The target is Ribonuclease VapC.

Target sequence: MGTFLMLYLCDTCILIDYLRGKLEAQQKLQQDREQGLGMSSVTYMELMVGALNKREAGIIKKAFSDFEIVEISETISIKAKHLIEKYTKSHGLLIPDALIASTALELGLPLYTTNIKDFRFITDLILA

Starting minibinder sequence: GLEELLERLRELAARYGVSVVDGEPKITGEIDDDPDVKDEAYDAFMDVAEAIIEDPNLTFAQQYELLGLVFLVKERYLQ

Backbone model:
């Protein structure tokens, strides 16, 4: 149990903000990362897709190499289906966000995001 | 180390019209809009980023601070 503890899960927007030099994201991540931070494999894939080229993707991968990447388990997938059924028509919940939220819910972790409006309606999800 | 990489970043940024003072990049010169110059600048900034990641003498905190500066300078230049 000891080496897998995470303080919170980072949403994609936070890590993009860090890479773009947004002071708030940089300061918070610097303060917190020694306590263990994570991201969903969805967030990891979004970072790789968003990189300009393979060189940049490699740099980003190494920059976050101390983050735990949480895979999409069967239980996470099932939770994400439930969230989509519940919230996609009422609140516009999108598939990447449902998977990210389900990851945080499954692990019992807060989710750190700047996109509060995209997540605040999800019952039991704690935003960091 | 940290001081060497900071100096390298400052020199590079200055070449492309961006000043880094107290960890804050500011546009202080004219940005060259030539696509070949922008490509060259991008590659140079990525060279620094790779050097930061591979430097064995940096702590994670130092690495993150420097990478943040590199990406911020890159963003200001390519904007």

All structures and binding effects described here are computed, not measured at the bench.

## Variant 1: p.Ala49Leu

Computationally, the binder carrying p.Ala49Leu binds far less favorably than its parent, the starting design. Ala49, in binder helix 2, rests against target Ile59, and with leucine there no reliable bound arrangement emerges. The likely reason is that a methyl group fits this spot while a larger, branched side chain does not. The change is dropped.

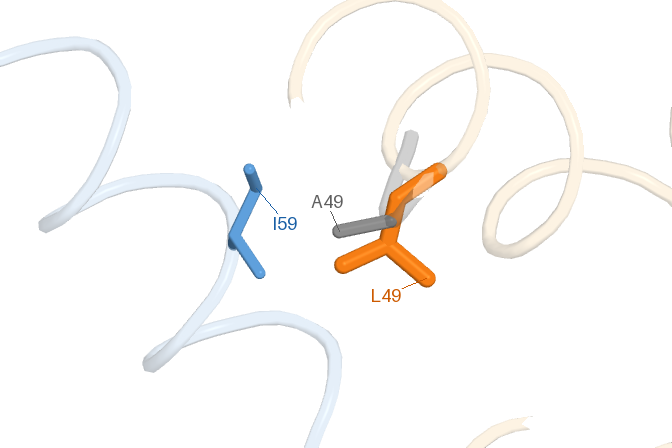
Close-up of p.Ala49Leu beside target Ile59, with the old side chain gray, the new one orange and the target residue blue. Each close-up shows one of several predicted models, with close polar atoms joined by dashes; a bond that most other predictions lack is treated as absent in the text.

## Variant 2: p.Tyr42His

There is reason to expect that p.Tyr42His makes binding neither stronger nor weaker. Tyr42, in binder helix 2, lies against target Leu52 and hydrogen-bonds to target Glu56. Histidine keeps both contacts and adds a hydrogen bond to target Asn53. One polar ring apparently stands in for another without net benefit, and Tyr42 stays.

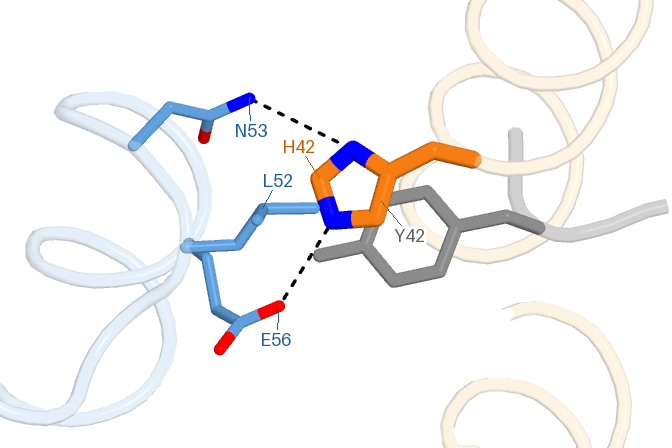
The p.Tyr42His change with target Leu52, Asn53 and Glu56.

## Variant 3: p.Glu75Asp

The change under evaluation is p.Glu75Asp, and the result is predicted to bind about as tightly as the parent. Glu75, in binder helix 3, leans on target Arg20, which the shorter aspartate only grazes. The negative charge is preserved, and the lost reach seems to cost little. Glu75 is retained.

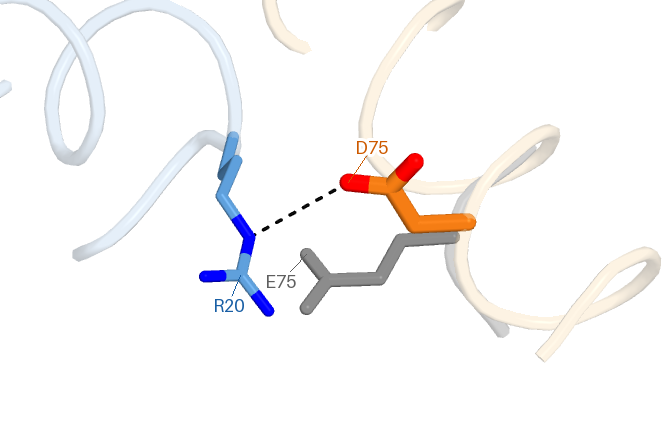
The p.Glu75Asp change beside target Arg20.

## Variant 4: p.Tyr64Met

The p.Tyr64Met variant, modelled in complex with the target, is seemingly a stronger binder. Tyr64, in binder helix 3, hydrogen-bonds to target Arg33, Asp66 and the backbone of Ala63. Methionine gives these bonds up, stays against target Tyr18 and settles onto target Ala63, while its backbone hydrogen bond moves from target Tyr18 to Gln26. Binder Phe60 also reaches target Tyr18.

A slimmer, nonpolar side chain may fit this largely hydrophobic patch well enough to outweigh the lost bonds. This variant becomes the parent.

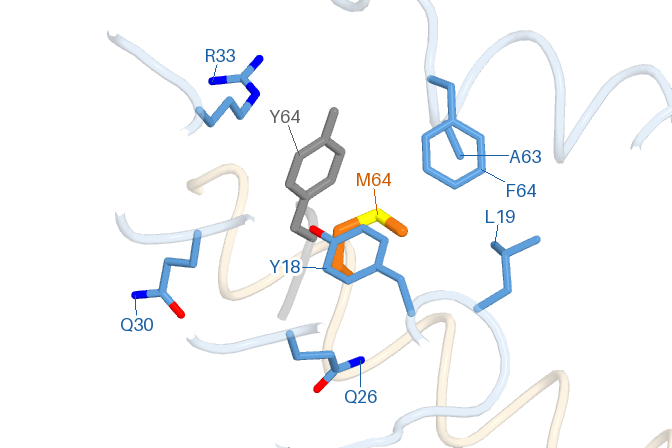
The p.Tyr64Met change among target Tyr18, Leu19, Gln26, Gln30, Arg33, Ala63 and Phe64.

## Variant 5: p.Gln63Met

Computationally, the binder carrying p.Gln63Met binds more favorably than the parent. Gln63, in binder helix 3, has no lasting contact with the target, whereas methionine meets target Ala63. Binder Leu67 gains contact with target Leu19, although binder Met64 loses its backbone bond to target Gln26. Covering an alanine methyl with a nonpolar chain plausibly explains the gain. Met63 is carried forward.

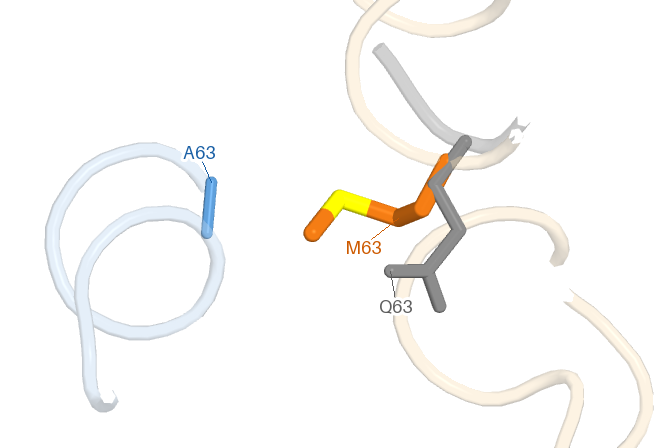
The p.Gln63Met change beside target Ala63.

## Variant 6: p.Asp43Asn + p.Leu67Phe

There is reason to expect that p.Asp43Asn + p.Leu67Phe makes binding much weaker. In binder helix 2, neutral Asn43 keeps the backbone hydrogen bond to target Arg55 but loses the salt bridge. In helix 3, Phe67 keeps leucine's contacts with target Leu19 and Ile59 and adds target Tyr18 and Ala63. The missing charge, crowding by the ring, or both could be responsible. Neither change is kept.

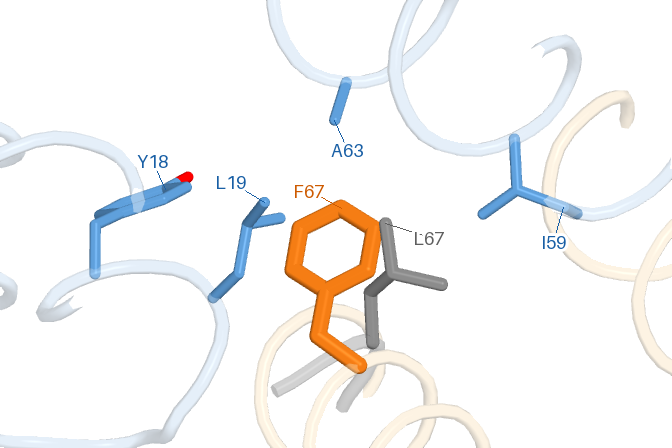
The p.Leu67Phe change among target Tyr18, Leu19, Ile59 and Ala63.

## Variant 7: p.Glu54Asp

Here p.Glu54Asp is evaluated, and predicted binding is about as tight as the parent's. Both acids form a salt bridge from binder helix 2 to target Lys62, so charge seems to matter more than length. Binder Tyr42 loses its bond to target Asn53, and binder Ile53 leaves target Ile59, at no evident cost. The parent stands.

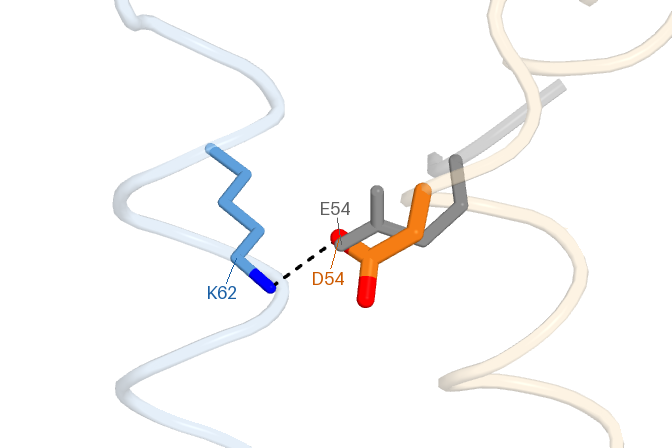
The p.Glu54Asp change beside target Lys62.

## Variant 8: p.Ser19Glu + p.Phe71Tyr

Modelled with the target, the p.Ser19Glu + p.Phe71Tyr variant appears to be a weaker binder. Position 19, in the binder's first strand, has no stable target contact either way. In helix 3, Tyr71 keeps phenylalanine's contact with target Glu56, adds a hydrogen bond to it and touches target Leu19. These added contacts do not explain the decline, which cannot be assigned to either change. Both are dropped.

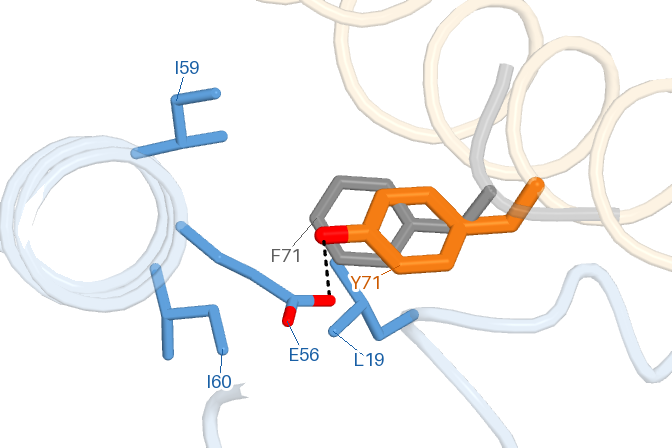
The p.Phe71Tyr change with target Leu19, Glu56, Ile59 and Ile60.

## Variant 9: p.Asp33Ile

Computationally, the binder carrying p.Asp33Ile binds comparably to the parent. This binder loop position engages the target with neither side chain, which probably explains why swapping a charge for a hydrophobic group matters so little. The change is not kept.

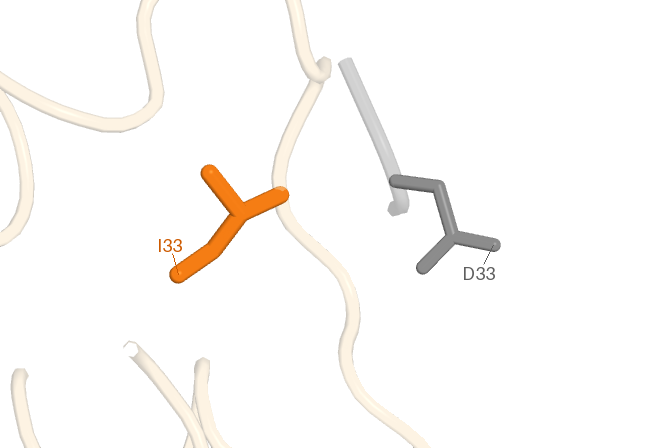
The p.Asp33Ile change, with the old binder laid onto the new pose and no target residue near enough to draw.

## Variant 10: p.Ile52Val

The expectation for p.Ile52Val is that binding becomes neither stronger nor weaker. Position 52 lies in binder helix 2, but neither isoleucine nor the smaller valine holds a target contact. Neighboring Ile53 slips off target Ile59 with no apparent penalty. Ile52 stays.

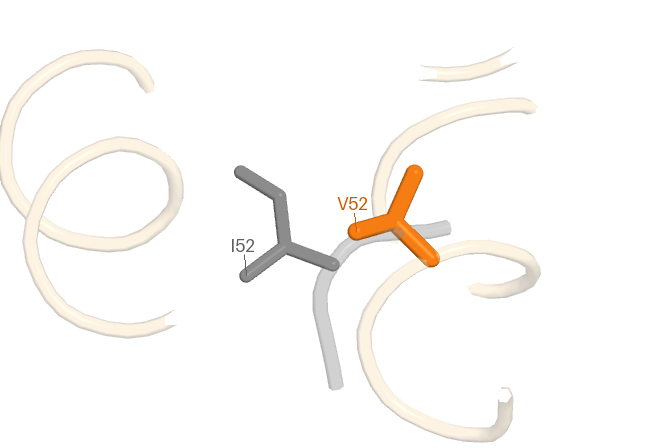
The p.Ile52Val change, with no target residue close enough to show.

## Variant 11: p.Tyr42Asn + p.Met46Asp

The pair under evaluation is p.Tyr42Asn + p.Met46Asp, and the result is a far looser predicted binder than the parent. Both sit in binder helix 2. Asn42 only brushes target Leu52 and Asn53 and lacks tyrosine's hydrogen bonds to target Asn53 and Glu56. Asp46 still meets target Arg55 and Ile59, as methionine does, but puts a negative charge near target Glu56. The bridge from binder Glu54 to target Lys62 also disappears.

Lost packing and charge repulsion are both plausible causes, and their shares are unknown. The parent is unchanged.

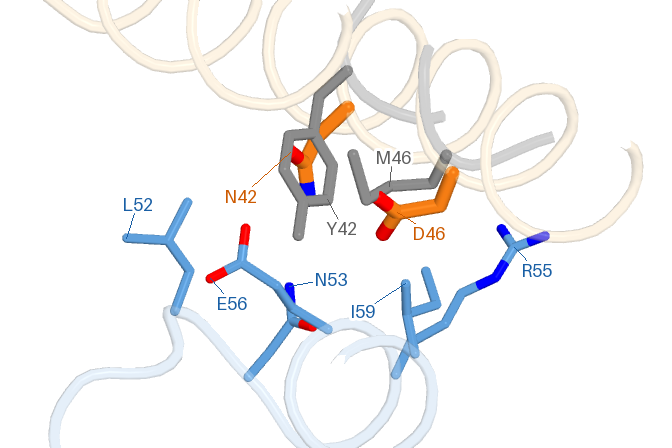
The p.Tyr42Asn + p.Met46Asp changes with target Leu52, Asn53, Arg55, Glu56 and Ile59.

## Variant 12: p.Leu6Phe + p.Met64Gly

The p.Leu6Phe + p.Met64Gly variant, modelled in the complex, is seemingly a stronger binder. Position 6, in binder helix 1, holds no target contact before or after. In helix 3, Gly64 gives up methionine's packing against target Tyr18 and Phe64 and forms a backbone hydrogen bond to target Gln26. Binder Ile53 shifts from target Ile59 to Ala63.

Less bulk at position 64 may let the helix sit closer, consistent with p.Tyr64Met, but an indirect effect of Phe6 cannot be excluded. Both changes enter the parent.

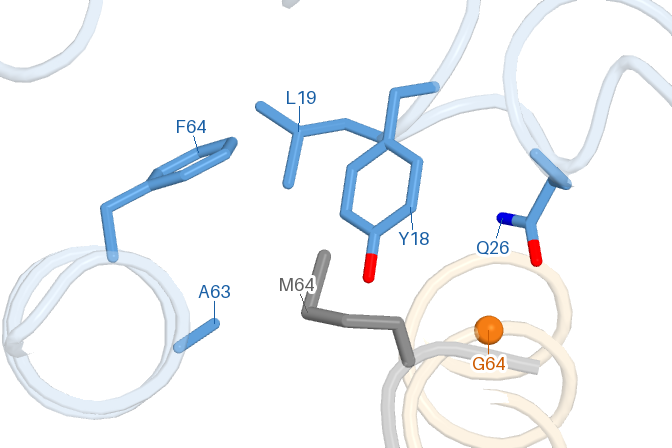
The p.Met64Gly change among target Tyr18, Leu19, Gln26, Ala63 and Phe64.

## Variant 13: p.Glu54Met + p.Phe71Leu

Computationally, the binder carrying p.Glu54Met + p.Phe71Leu binds far less favorably than the parent. Met54, in binder helix 2, still lies along target Lys62 but cannot form the salt bridge. Leu71, in helix 3, keeps phenylalanine's contact with target Arg20 and adds target Leu19. The broken charge pair is the most visible loss, though removing the aromatic ring may also matter. Both changes are dropped.

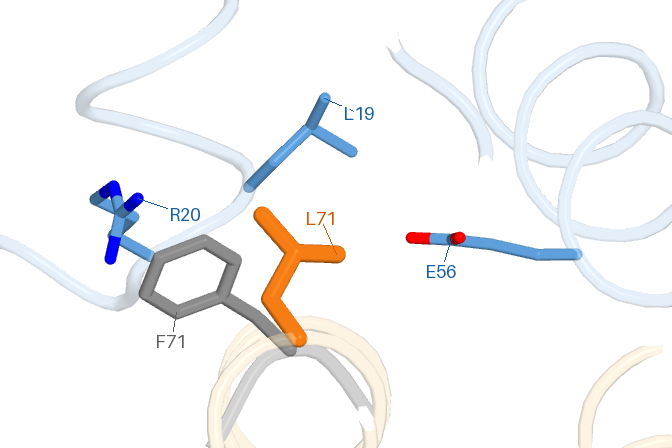
The p.Phe71Leu change with target Leu19, Arg20 and Glu56.

## Variant 14: p.Glu50Met + p.Phe71Tyr

There is reason to expect that p.Glu50Met + p.Phe71Tyr leaves binding about where it is. In binder helix 2, Met50 trades a salt bridge with target Arg55 for packing against that residue and stays on target Ile59. In helix 3, Tyr71 touches target Arg20 just as phenylalanine does. Nonpolar contact may repay the lost charge pair, or the two changes may offset each other. Neither is kept.

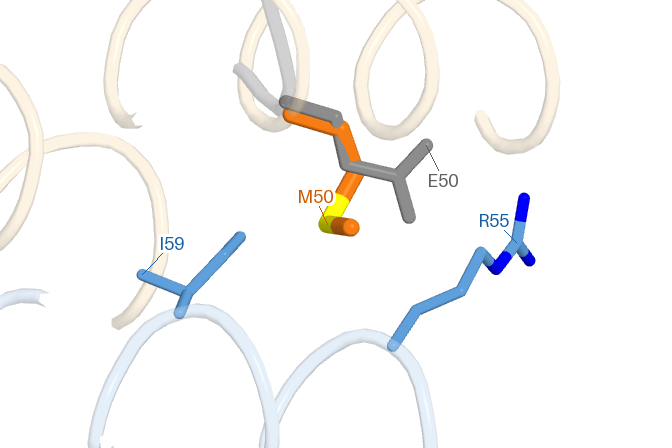
The p.Glu50Met change beside target Arg55 and Ile59.

## Variant 15: p.Glu54Asp

Now p.Glu54Asp is evaluated in the parent carrying Phe6 and Gly64, and predicted binding is about equally tight. Aspartate loses glutamate's packing against target Lys62 but preserves the salt bridge from helix 2, again suggesting that either acid serves. The parent keeps Glu54.

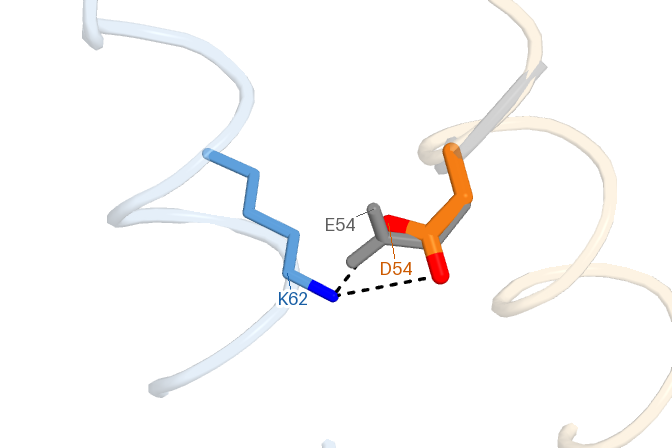
Close-up of p.Glu54Asp with target Lys62.

## Variant 16: p.Tyr42Leu + p.Gly64Tyr + p.Leu67Arg

Modelled with the target, the p.Tyr42Leu + p.Gly64Tyr + p.Leu67Arg variant looks like a much weaker binder. In the parent, Tyr42 of helix 2 skims target Leu52 and Asn53. In helix 3, the Gly64 backbone bonds to target Gln26, and Leu67 nestles among target Tyr18, Leu19 and Ala63.

The variant yields no dependable complex, so its contacts are unknown. Restoring bulk at 64 and placing a charge in the nonpolar patch at 67 are plausible causes, but no change is isolated. All three are discarded.

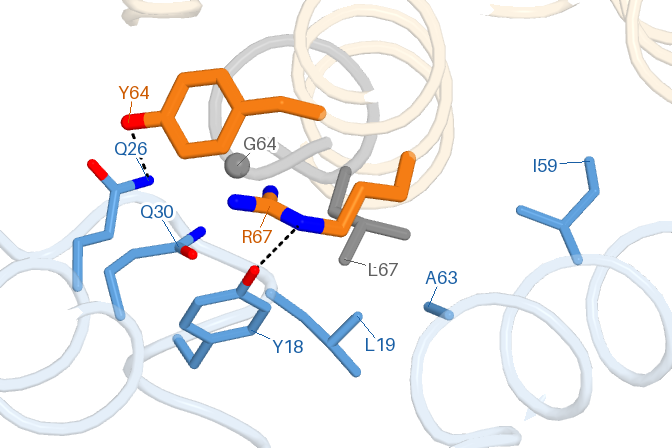
The p.Gly64Tyr + p.Leu67Arg changes with target Tyr18, Leu19, Gln26, Gln30, Ile59 and Ala63.

## Variant 17: p.Tyr16Phe + p.Glu54Asp + p.Leu69Asn

Computationally, the binder carrying p.Tyr16Phe + p.Glu54Asp + p.Leu69Asn binds more favorably than the parent. Binder positions 16, in helix 1, and 69, in helix 3, have no persistent target contact before or after, and Asp54 keeps the bridge to target Lys62. Elsewhere, binder Tyr42 regains target Leu52 and its hydrogen bonds to target Asn53 and Glu56, while binder Leu67 leaves target Tyr18 and Leu19.

Since p.Glu54Asp alone makes little difference in this parent, the gain probably involves one or both of the other changes, perhaps through a shift in how the helices sit. All three are carried forward.

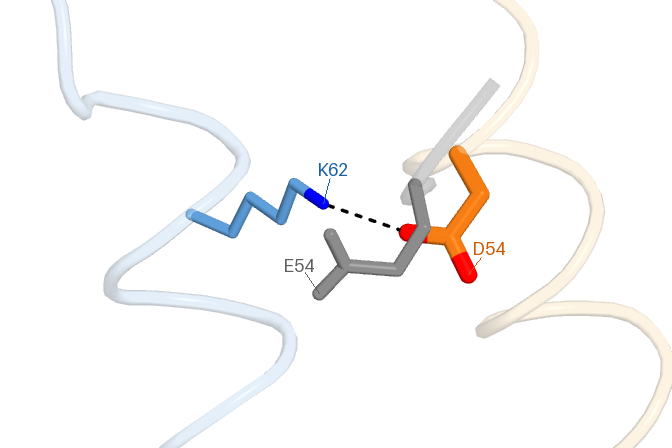
The p.Glu54Asp change in this variant, beside target Lys62.

## Variant 18: p.Asp47Glu

There is reason to expect that p.Asp47Glu neither strengthens nor weakens binding. Asp47, in binder helix 2, forms a salt bridge with target Arg55, which the longer glutamate hardly contacts. Binder Asp43 and Glu50 also face that arginine and may make this bridge dispensable. Asp47 stays.

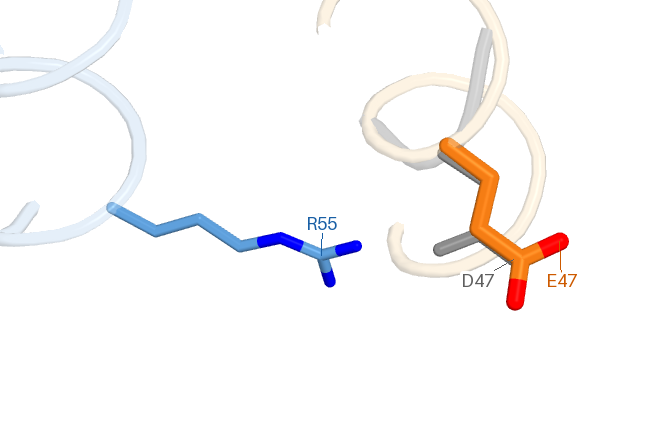
The p.Asp47Glu change beside target Arg55.

## The resulting design

The best design overall is variant 17, predicted to bind far better than the starting design, with a confidently modelled interface. It carries p.Leu6Phe + p.Tyr16Phe + p.Glu54Asp + p.Gln63Met + p.Tyr64Gly + p.Leu69Asn.

Final sequence: GLEELFERLRELAARFGVSVVDGEPKITGEIDDDPDVKDEAYDAFMDVAEAIIDDPNLTFAQMGELLGNVFLVKERYLQ

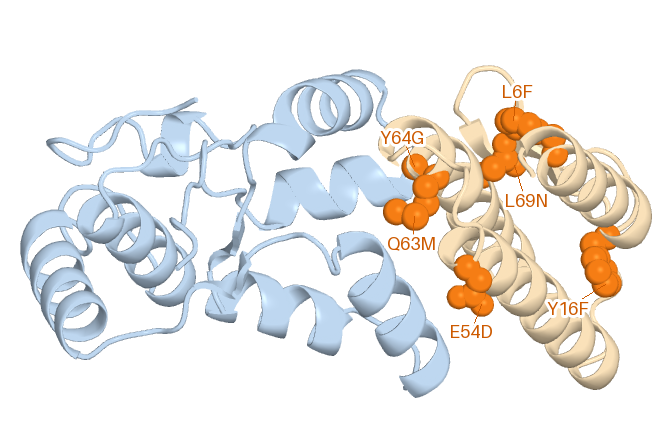
The whole final complex, with the target pale blue, the binder pale orange and the side chains that differ from the start as orange spheres.

## What this target wants from a binder

Along binder helix 2, the predictions favor acids around a close-fitting nonpolar center. Asp43, Asp47 and Glu50 pair with target Arg55, and either acid at 54 pairs with target Lys62. The bridges from 47 and 50 each look expendable, whereas variants that neutralize 43 or 54 fare much worse, though always alongside another change. Binder Ala49 and Ile53 cover target Ile59, and binder Met46 lies along target Arg55. At 42, a polar ring, tyrosine or histidine, suits target Leu52, Asn53 and Glu56.

Along helix 3, the predictions favor nonpolar packing, with methionine at 63 against target Ala63 and less bulk than tyrosine at 64, where the glycine backbone bonds to target Tyr18 and Gln26. Binder Phe60, never varied, sits among target Tyr18, Leu29, Arg33, Phe64 and Phe67. Binder Phe71 meets target Leu19 and Glu56, while binder Lys74 and Glu75 pair with target Glu56 and Arg20, respectively.

The predictions most clearly disfavor leucine's added bulk at binder position 49. On the less direct evidence of combined changes, they also argue against an acid at 46, losing the ring at 42 or 71, and a bulkier or charged residue at 67.